Researcher: The target is signal peptidase I from Cellvibrio: MAPTINVGDTVIVNKHIYRDTIKGKPDSNQPRRGDIIAFNPPHQPNTVYLKRVIGIPGDVIHFTDKQLTINNKPVETKKLNDALFSETLNDTTYQVQYLNEENLYRDIKVTTPVDHYFVMGDNRDNSLDSREWGFVPKEKLIGKTTIVF

The starting design is a 69-residue minibinder: DLYDLDLGPLEVGGVVFDYDIYPADENQGVIVIALEPSEDDADISEEEYEEVFAEVIPIVIEIVERERQ

Co-folded model of the target and the binder:
Amino acid sequence: MAPTINVGDTVIVNKHIYRDTIKGKPDSNQPRRGDIIAFNPPHQPNTVYLKRVIGIPGDVIHFTDKQLTINNKPVETKKLNDALFSETLNDTTYQVQYLNEENLYRDIKVTTPVDHYFVMGDNRDNSLDSREWGFVPKEKLIGKTTIVF
Amino acid sequence: DLYDLDLGPLEVGGVVFDYDIYPADENQGVIVIALEPSEDDADISEEEYEEVFAEVIPIVIEIVERERQ
Repeated sequence: MAPTINVGDTVIVNKHIYRDTIKGKPDSNQPRRGDIIAFNPPHQPNTVYLKRVIGIPGDVIHFTDKQLTINNKPVETKKLNDALFSETLNDTTYQVQYLNEENLYRDIKVTTPVDHYFVMGDNRDNSLDSREWGFVPKEKLIGKTTIVF
Repeated sequence: DLYDLDLGPLEVGGVVFDYDIYPADENQGVIVIALEPSEDDADISEEEYEEVFAEVIPIVIEIVERERQ
């Protein structure tokens, strides 16, 4: 999650906010696009990952050449320097990192299943996320990251 | 080691908080402190919860920053 969350940082996670979504209640708070979630990943269920929600259930995610598109709408993206871009997703603006020039073959087009989430690290070319291991089931949610310090 | 950190009793606005502390395995050296209301206090409204959660955050930060020294 660099540069948003770096080595030595502490994060506070709200476990309660998604509680009703995990239980399947109909009017629950759900992860929103742009939220940073804590979860147990499907490929390493005994570990805790932090990733940004890019796709919610039903979202069509397209990612090519550093451009994210959700449901045929490009995510607002600005180049800040050679390694950093800003993205604005929902009302959240954050920075993403591309350290390697050789990531042009990362054309992704997927549809997010019901009760699942598509997540990506802000460290885009150094992140093991939904592009590699698939989707986060709602039952694996721990909570929403709120504060980094 | 922050994983053994005792945050003590965390009570704000009549709400007692439970917590878990995890390493974030892909983000080397990152610590996750996950907070929730205790089972006895979990039936509060979302508005009340947002208020008490905002108030408990600086308490947790102060304890962690003290231990980092």

What does the site look like?

Modeller: The binder's third strand pairs with the target's backbone from Gly8 to Lys15. Its helix covers target Ile12, Asn14, Ile147 and Phe149, and a loop reaches target Lys51. These structures and all the binding effects, however plausible, are computed rather than measured.

Researcher: Before I order Gln28→Tyr + Ala34→Asn, does it hurt binding?

Modeller: Yes, predicted binding suffers. Loop position 28 makes little contact either way. On the third strand, Asn34 loses alanine's packing against target Val13, and binder Asp20 loses its salt bridge to target Lys15. A polar amide may suit that spot poorly.

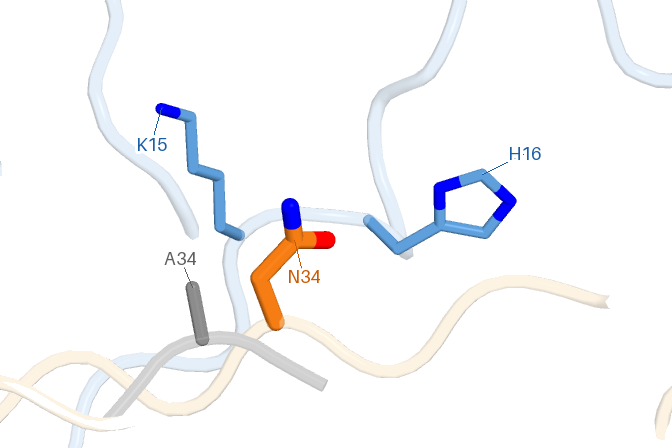
Ala34→Asn beside target Lys15 and His16, with the old side chain gray, the new one orange and target residues blue. Here and below, any dashes link polar atoms that lie close in one sampled model; the text follows the consensus of the predictions, so the two can differ.

Researcher: Does Val32→Ala + Val64→Glu still hold onto the target as well as before?

Modeller: No, it is predicted to hold on far less well. Strand residue Val32 nestles against target Val11, Val13 and Leu50, a patch alanine hardly reaches. In the helix, Glu64 trades packing on target Phe149 for a hydrogen bond to Thr10. Either hydrophobic loss could matter.

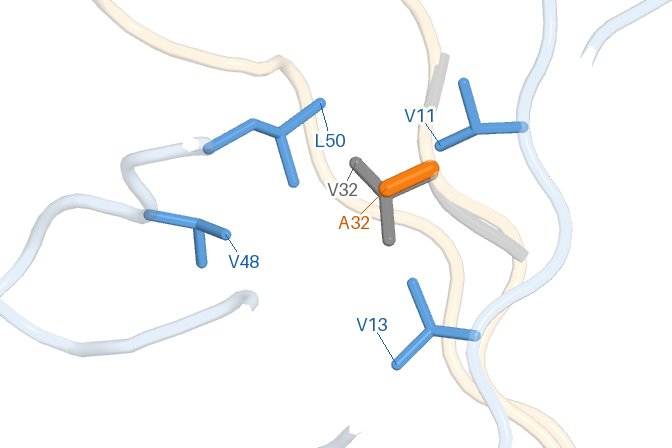
Val32→Ala facing target Val11, Val13, Val48 and Leu50.

Researcher: Would one anticipate Pro23→Gln + Ile31→Arg binding less well than the parent sequence?

Modeller: No, comparable binding is anticipated. Position 23 only grazes target Val48. Arg31 keeps the backbone hydrogen bonds to target Asp9 and Val11 and still rests on Thr10, perhaps through its long aliphatic stem.

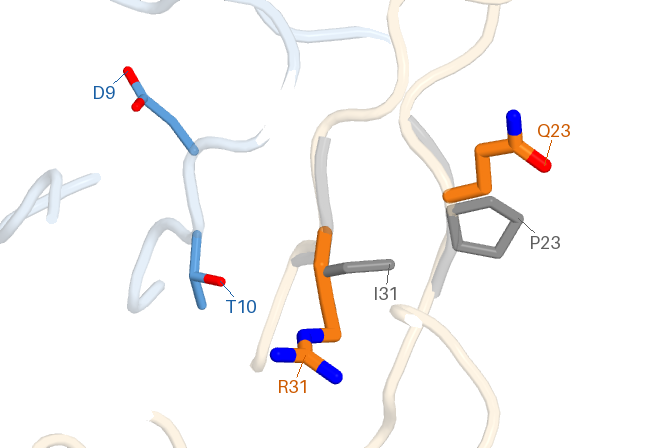
Ile31→Arg and Pro23→Gln, with target Asp9 and Thr10.

Researcher: How does binding shift, if at all, with Tyr22→Arg + Ile33→Leu?

Modeller: It doesn't shift appreciably in the prediction. Arg22, on the second strand, still lies against target Val48. Leu33 gives up packing on target Thr10 but preserves the strand pairing, which may matter more.

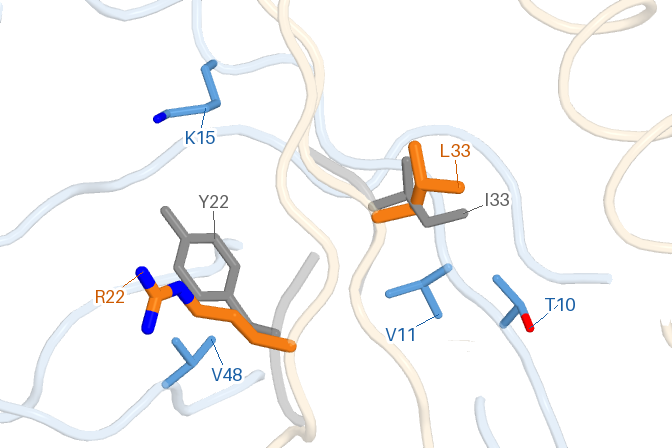
Ile33→Leu and Tyr22→Arg, with target Thr10, Val11, Lys15 and Val48.

Researcher: Before Ile31→Pro + Leu35→Tyr goes on the order sheet, does it hurt binding?

Modeller: Yes, predicted binding suffers badly. Pro31 has no amide hydrogen and loses the backbone bond to target Asp9, while Tyr35, further along the strand, loses leucine's packing on target Ile12. Backbone bonds to target Gly8 and Val48 also disappear. This round alone cannot apportion the blame.

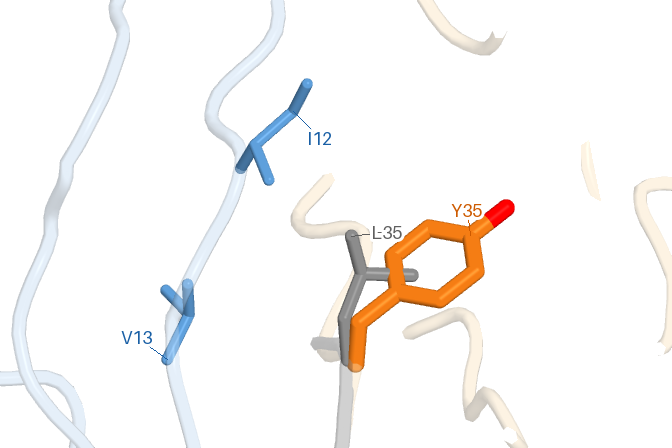
Leu35→Tyr beside target Ile12 and Val13.

Researcher: Does Pro37→Thr + Val60→Asp hold on as well as the parent sequence?

Modeller: No, its predicted hold is far weaker. In the parent sequence, Pro37 meets target His16 and Val60 covers target Ile12. The variant cannot be placed reliably, so its contacts are unknown, though burying aspartate against isoleucine would plausibly be costly.

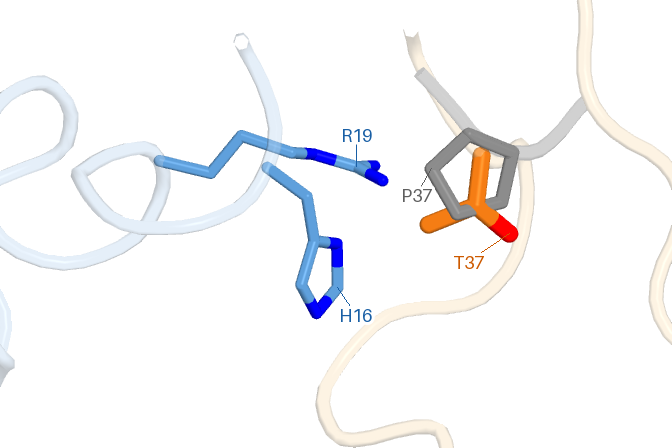
Pro37→Thr, with target His16 and Arg19.

Researcher: Would one expect weaker binding from Leu35→Ala + Ile57→Pro?

Modeller: Yes, much weaker binding is expected. Both positions lose contact with target Ile12. Alanine is probably too short to reach it, and proline may also distort the binder's helix, which loses contacts with target Thr146 and Phe149.

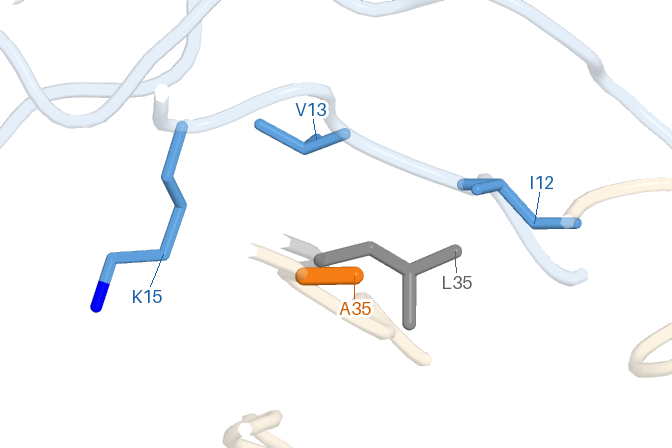
Leu35→Ala near target Ile12, Val13 and Lys15.

Researcher: Could you tell me how binding shifts with Val32→Tyr + Leu35→Glu?

Modeller: It shifts sharply downward in the prediction, and no trustworthy arrangement emerges. I infer that tyrosine may crowd the patch around target Val11, Val13 and Leu50, while glutamate brings charge to where leucine covers target Ile12.

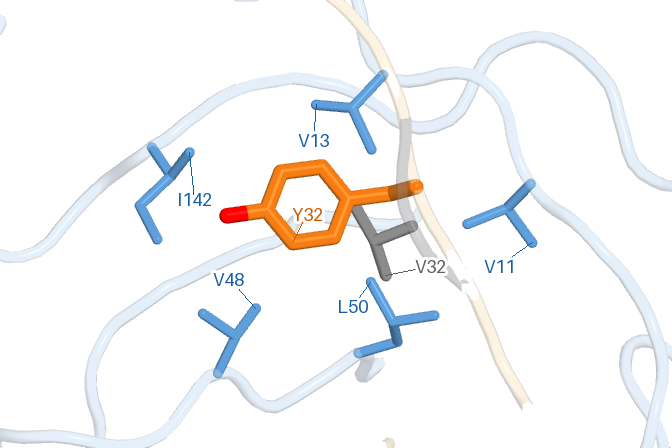
Val32→Tyr, with target Val11, Val13, Val48, Leu50 and Ile142.

Researcher: If I order Asp20→Glu + Glu46→Lys, am I hurting binding?

Modeller: No, it is predicted to be essentially neutral. Glu20 preserves the salt bridge to target Lys15. Helix residue Lys46 exchanges a hydrogen bond to target Asn29 for contacts with target Ile17, Ile22, Lys23 and Ser28, without evident benefit.

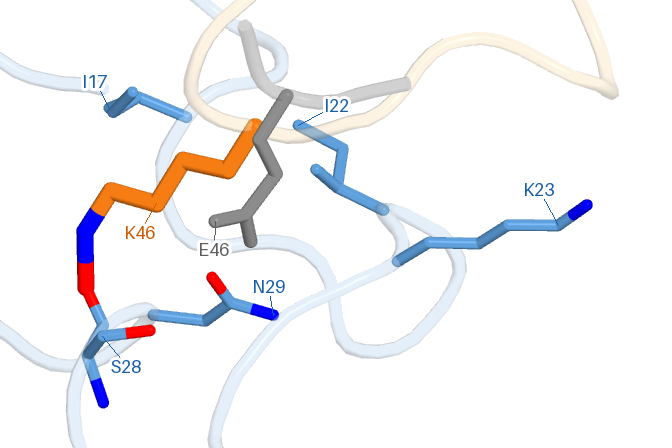
Glu46→Lys among target Ile17, Ile22, Lys23, Ser28 and Asn29.

Researcher: Does Leu35→Tyr + Tyr49→Asn keep its hold on the target?

Modeller: No, the modelled hold is far weaker. Tyr35 again fails to pack against target Ile12. The binder's Asn49, in the helix, still hydrogen-bonds to target Asn14 but no longer packs against it as the ring does, so both changes may contribute.

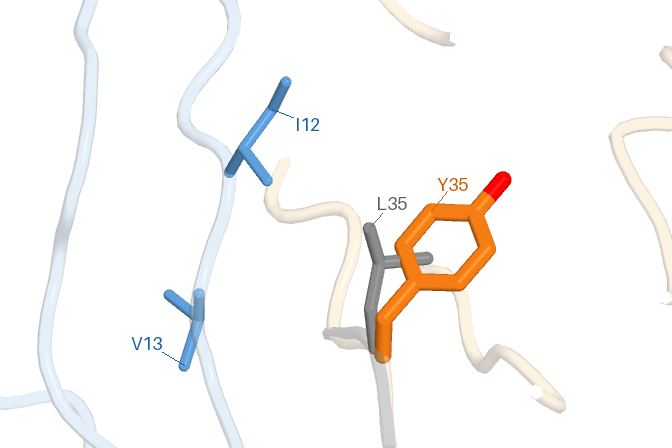
Leu35→Tyr next to target Ile12 and Val13.

Researcher: Would one anticipate Asp25→Ala + Glu26→Asp binding less well?

Modeller: No, one would anticipate better binding, and this becomes the parent sequence. In the binder's loop, Ala25 keeps its contacts with target Thr47 and Val48 and adds target Tyr49. Asp26 retains the salt bridge to target Lys51, leaves Leu128 and hydrogen-bonds to the backbone of Leu50. Shorter side chains may let the loop settle closer, though neither change is tested alone.

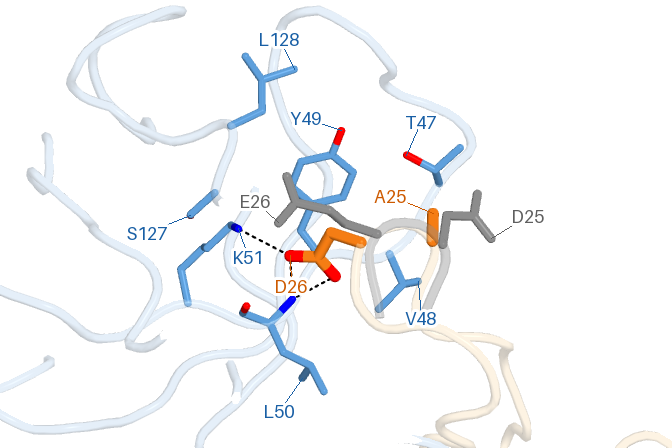
Glu26→Asp and Asp25→Ala, with target Thr47 through Lys51, Ser127 and Leu128.

Researcher: From that new parent sequence, how does binding shift with Ile33→Val + Arg68→Gln?

Modeller: Predicted binding stays about level. Val33 keeps the strand pairing but loses target Thr10, which binder Val64 now touches. Gln68 retains the hydrogen bond to target Thr10 and drops the one to Gly8, apparently at little cost.

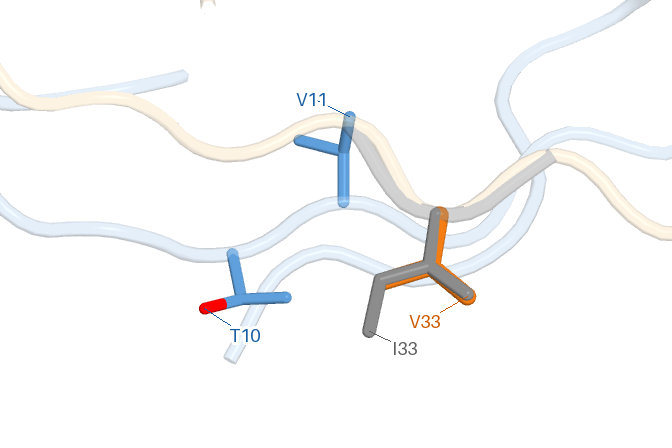
Ile33→Val beside target Thr10 and Val11.

Researcher: Before I put Ala25→Val + Ile61→Trp on the order sheet, does it hurt?

Modeller: Yes, computed binding suffers. Val25 makes the same contacts as alanine. Trp61 still meets target Phe149, but binder Val64 and Glu65 no longer do, suggesting that the bulky ring displaces its helix neighbours from that residue.

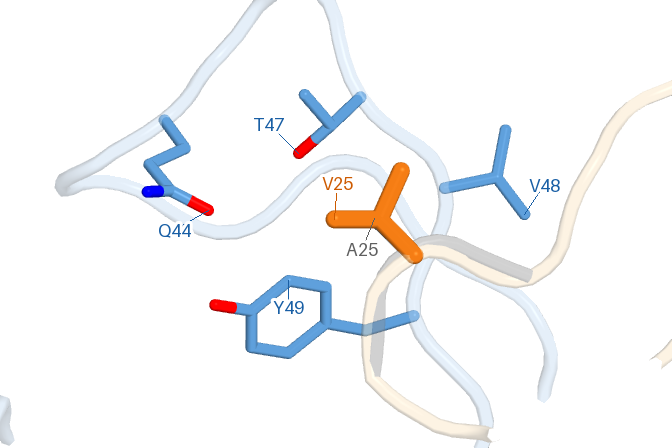
Ala25→Val near target Gln44, Thr47, Val48 and Tyr49.

Researcher: Does Tyr22→Phe + Val32→Met still hold on as well?

Modeller: Yes, about as well, according to the prediction. Phe22 rests on target Val48 without needing a hydroxyl. Met32 keeps target Val11, Val13 and Leu50 and also reaches Val48, so this patch seems to accept a longer, flexible hydrophobic chain.

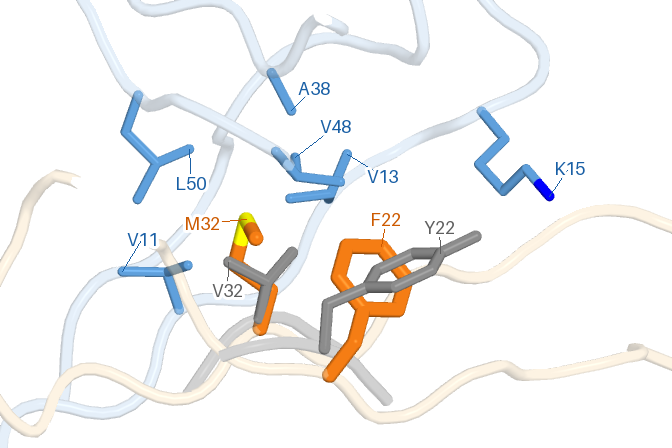
Val32→Met and Tyr22→Phe, with target residues including Val11, Val13, Val48 and Leu50.

Researcher: Should I expect Tyr22→Glu + Leu35→Tyr to bind less well than the parent sequence?

Modeller: Yes, weaker binding is expected. Glu22 maintains contact with target Val48, while Tyr35 once more loses target Ile12. Every pair containing Tyr35 so far fares worse, which points to the loss of leucine without isolating it.

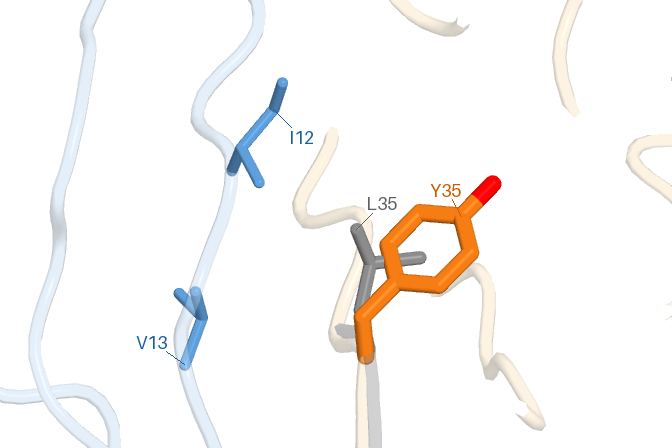
Leu35→Tyr alongside target Ile12 and Val13.

Researcher: Does binding shift at all with Glu36→Ala + Phe53→Tyr?

Modeller: Not noticeably in the prediction. Strand residue Ala36 forfeits a salt bridge to target Lys15, while helix residue Tyr53 adds hydrogen bonds to target Thr146 and the Asn14 backbone. These effects may cancel, or both may be small.

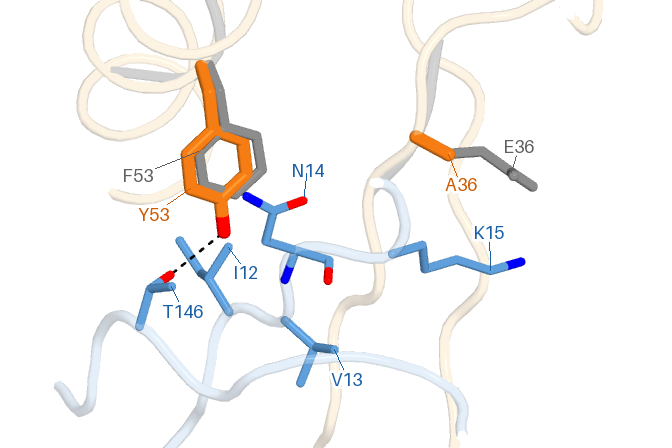
Phe53→Tyr and Glu36→Ala, with target Ile12 through Lys15 and Thr146.

Researcher: Before I order Tyr22→Phe + Tyr49→Trp, does it harm binding?

Modeller: No, the predicted effect is essentially neutral. Phe22 stays against target Val48, and Trp49 reproduces tyrosine's packing on target Asn14 and His16, along with the hydrogen bond to Asn14. One aromatic ring seems to stand in for another.

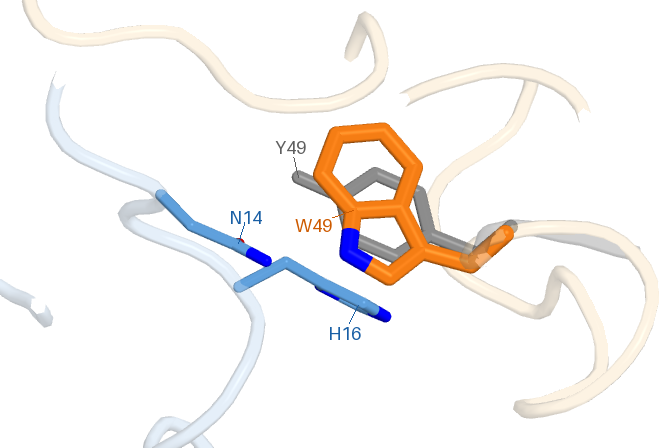
Tyr49→Trp against target Asn14 and His16.

Researcher: Does Ile31→Pro + Tyr49→Phe hold onto the target as well as before?

Modeller: Yes, and it is predicted to hold even better, so it becomes the parent sequence. Pro31 loses the backbone bond to target Asp9, keeps the one to Val11 and gains packing on Thr10. Phe49 sheds its hydrogen bond but still covers target Asn14 and His16. Elsewhere, binder Asn27 bonds to the target's Leu50 backbone, and binder Glu36 forms a salt bridge with target Arg19. Proline may steady the strand, though the credit cannot be divided. Its earlier poor showing now looks more attributable to Tyr35.

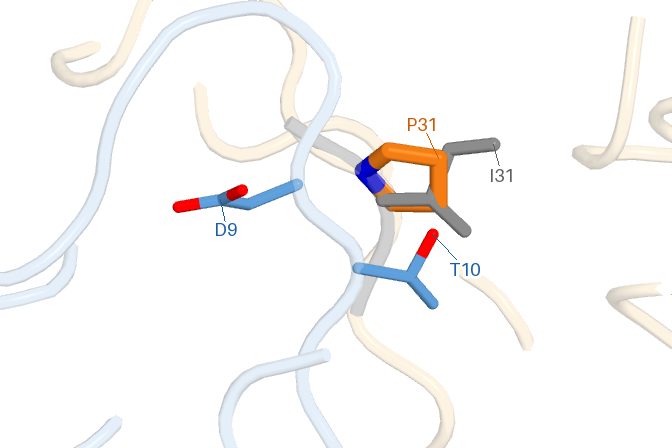
Ile31→Pro beside target Asp9 and Thr10.

Researcher: Would one anticipate weaker binding with Glu46→Arg + Glu65→Thr?

Modeller: No, similar binding is anticipated. Arg46 replaces the hydrogen bond to target Asn29 with packing on Ile22 and a salt bridge to Asp27. Thr65 scarcely reaches target Phe149, but binder Arg68 now lies against it, perhaps compensating.

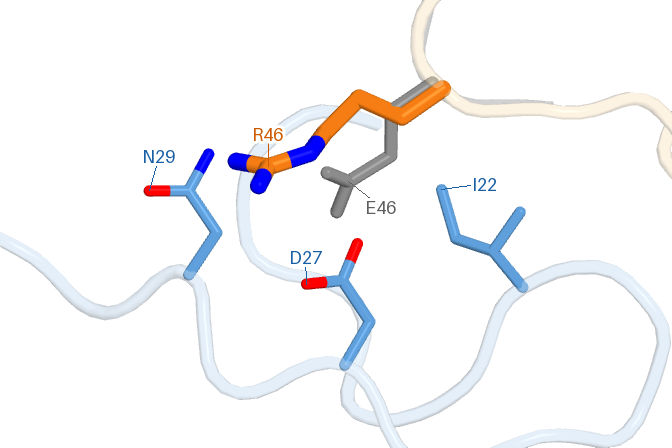
Glu46→Arg near target Ile22, Asp27 and Asn29.

Researcher: Which design is best overall?

Modeller: The one carrying Asp25→Ala + Glu26→Asp + Ile31→Pro + Tyr49→Phe. It is predicted to bind far better than the starting design, with a confidently modelled interface: DLYDLDLGPLEVGGVVFDYDIYPAADNQGVPVIALEPSEDDADISEEEFEEVFAEVIPIVIEIVERERQ

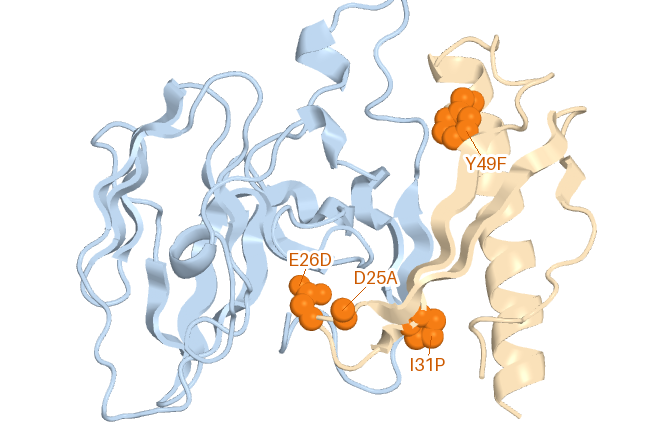
The final complex, with the target pale blue, the binder pale orange and side chains that differ from the start as orange spheres.

Researcher: So what does this target want from a binder?

Modeller: The predictions favor a strand paired with target Val11, Val13 and Lys15 and supported by hydrophobic side chains. On the binder, that means valine or methionine at 32, alanine at 34 and leucine at 35, with aliphatic helix residues at 57, 60, 61 and 64 covering target Ile12, Ile147 and Phe149. They also favor a compact Ala25 and Asp26 loop against target Tyr49 and Lys51, and binder Pro31 together with Phe49. Binder positions 23, 33 and 46 appear more forgiving.

Since the changes come in pairs, the warnings are inferences. The predictions argue against replacing binder Leu35, putting alanine or tyrosine at 32, or introducing an acid, a proline or a bulky tryptophan at those aliphatic helix positions.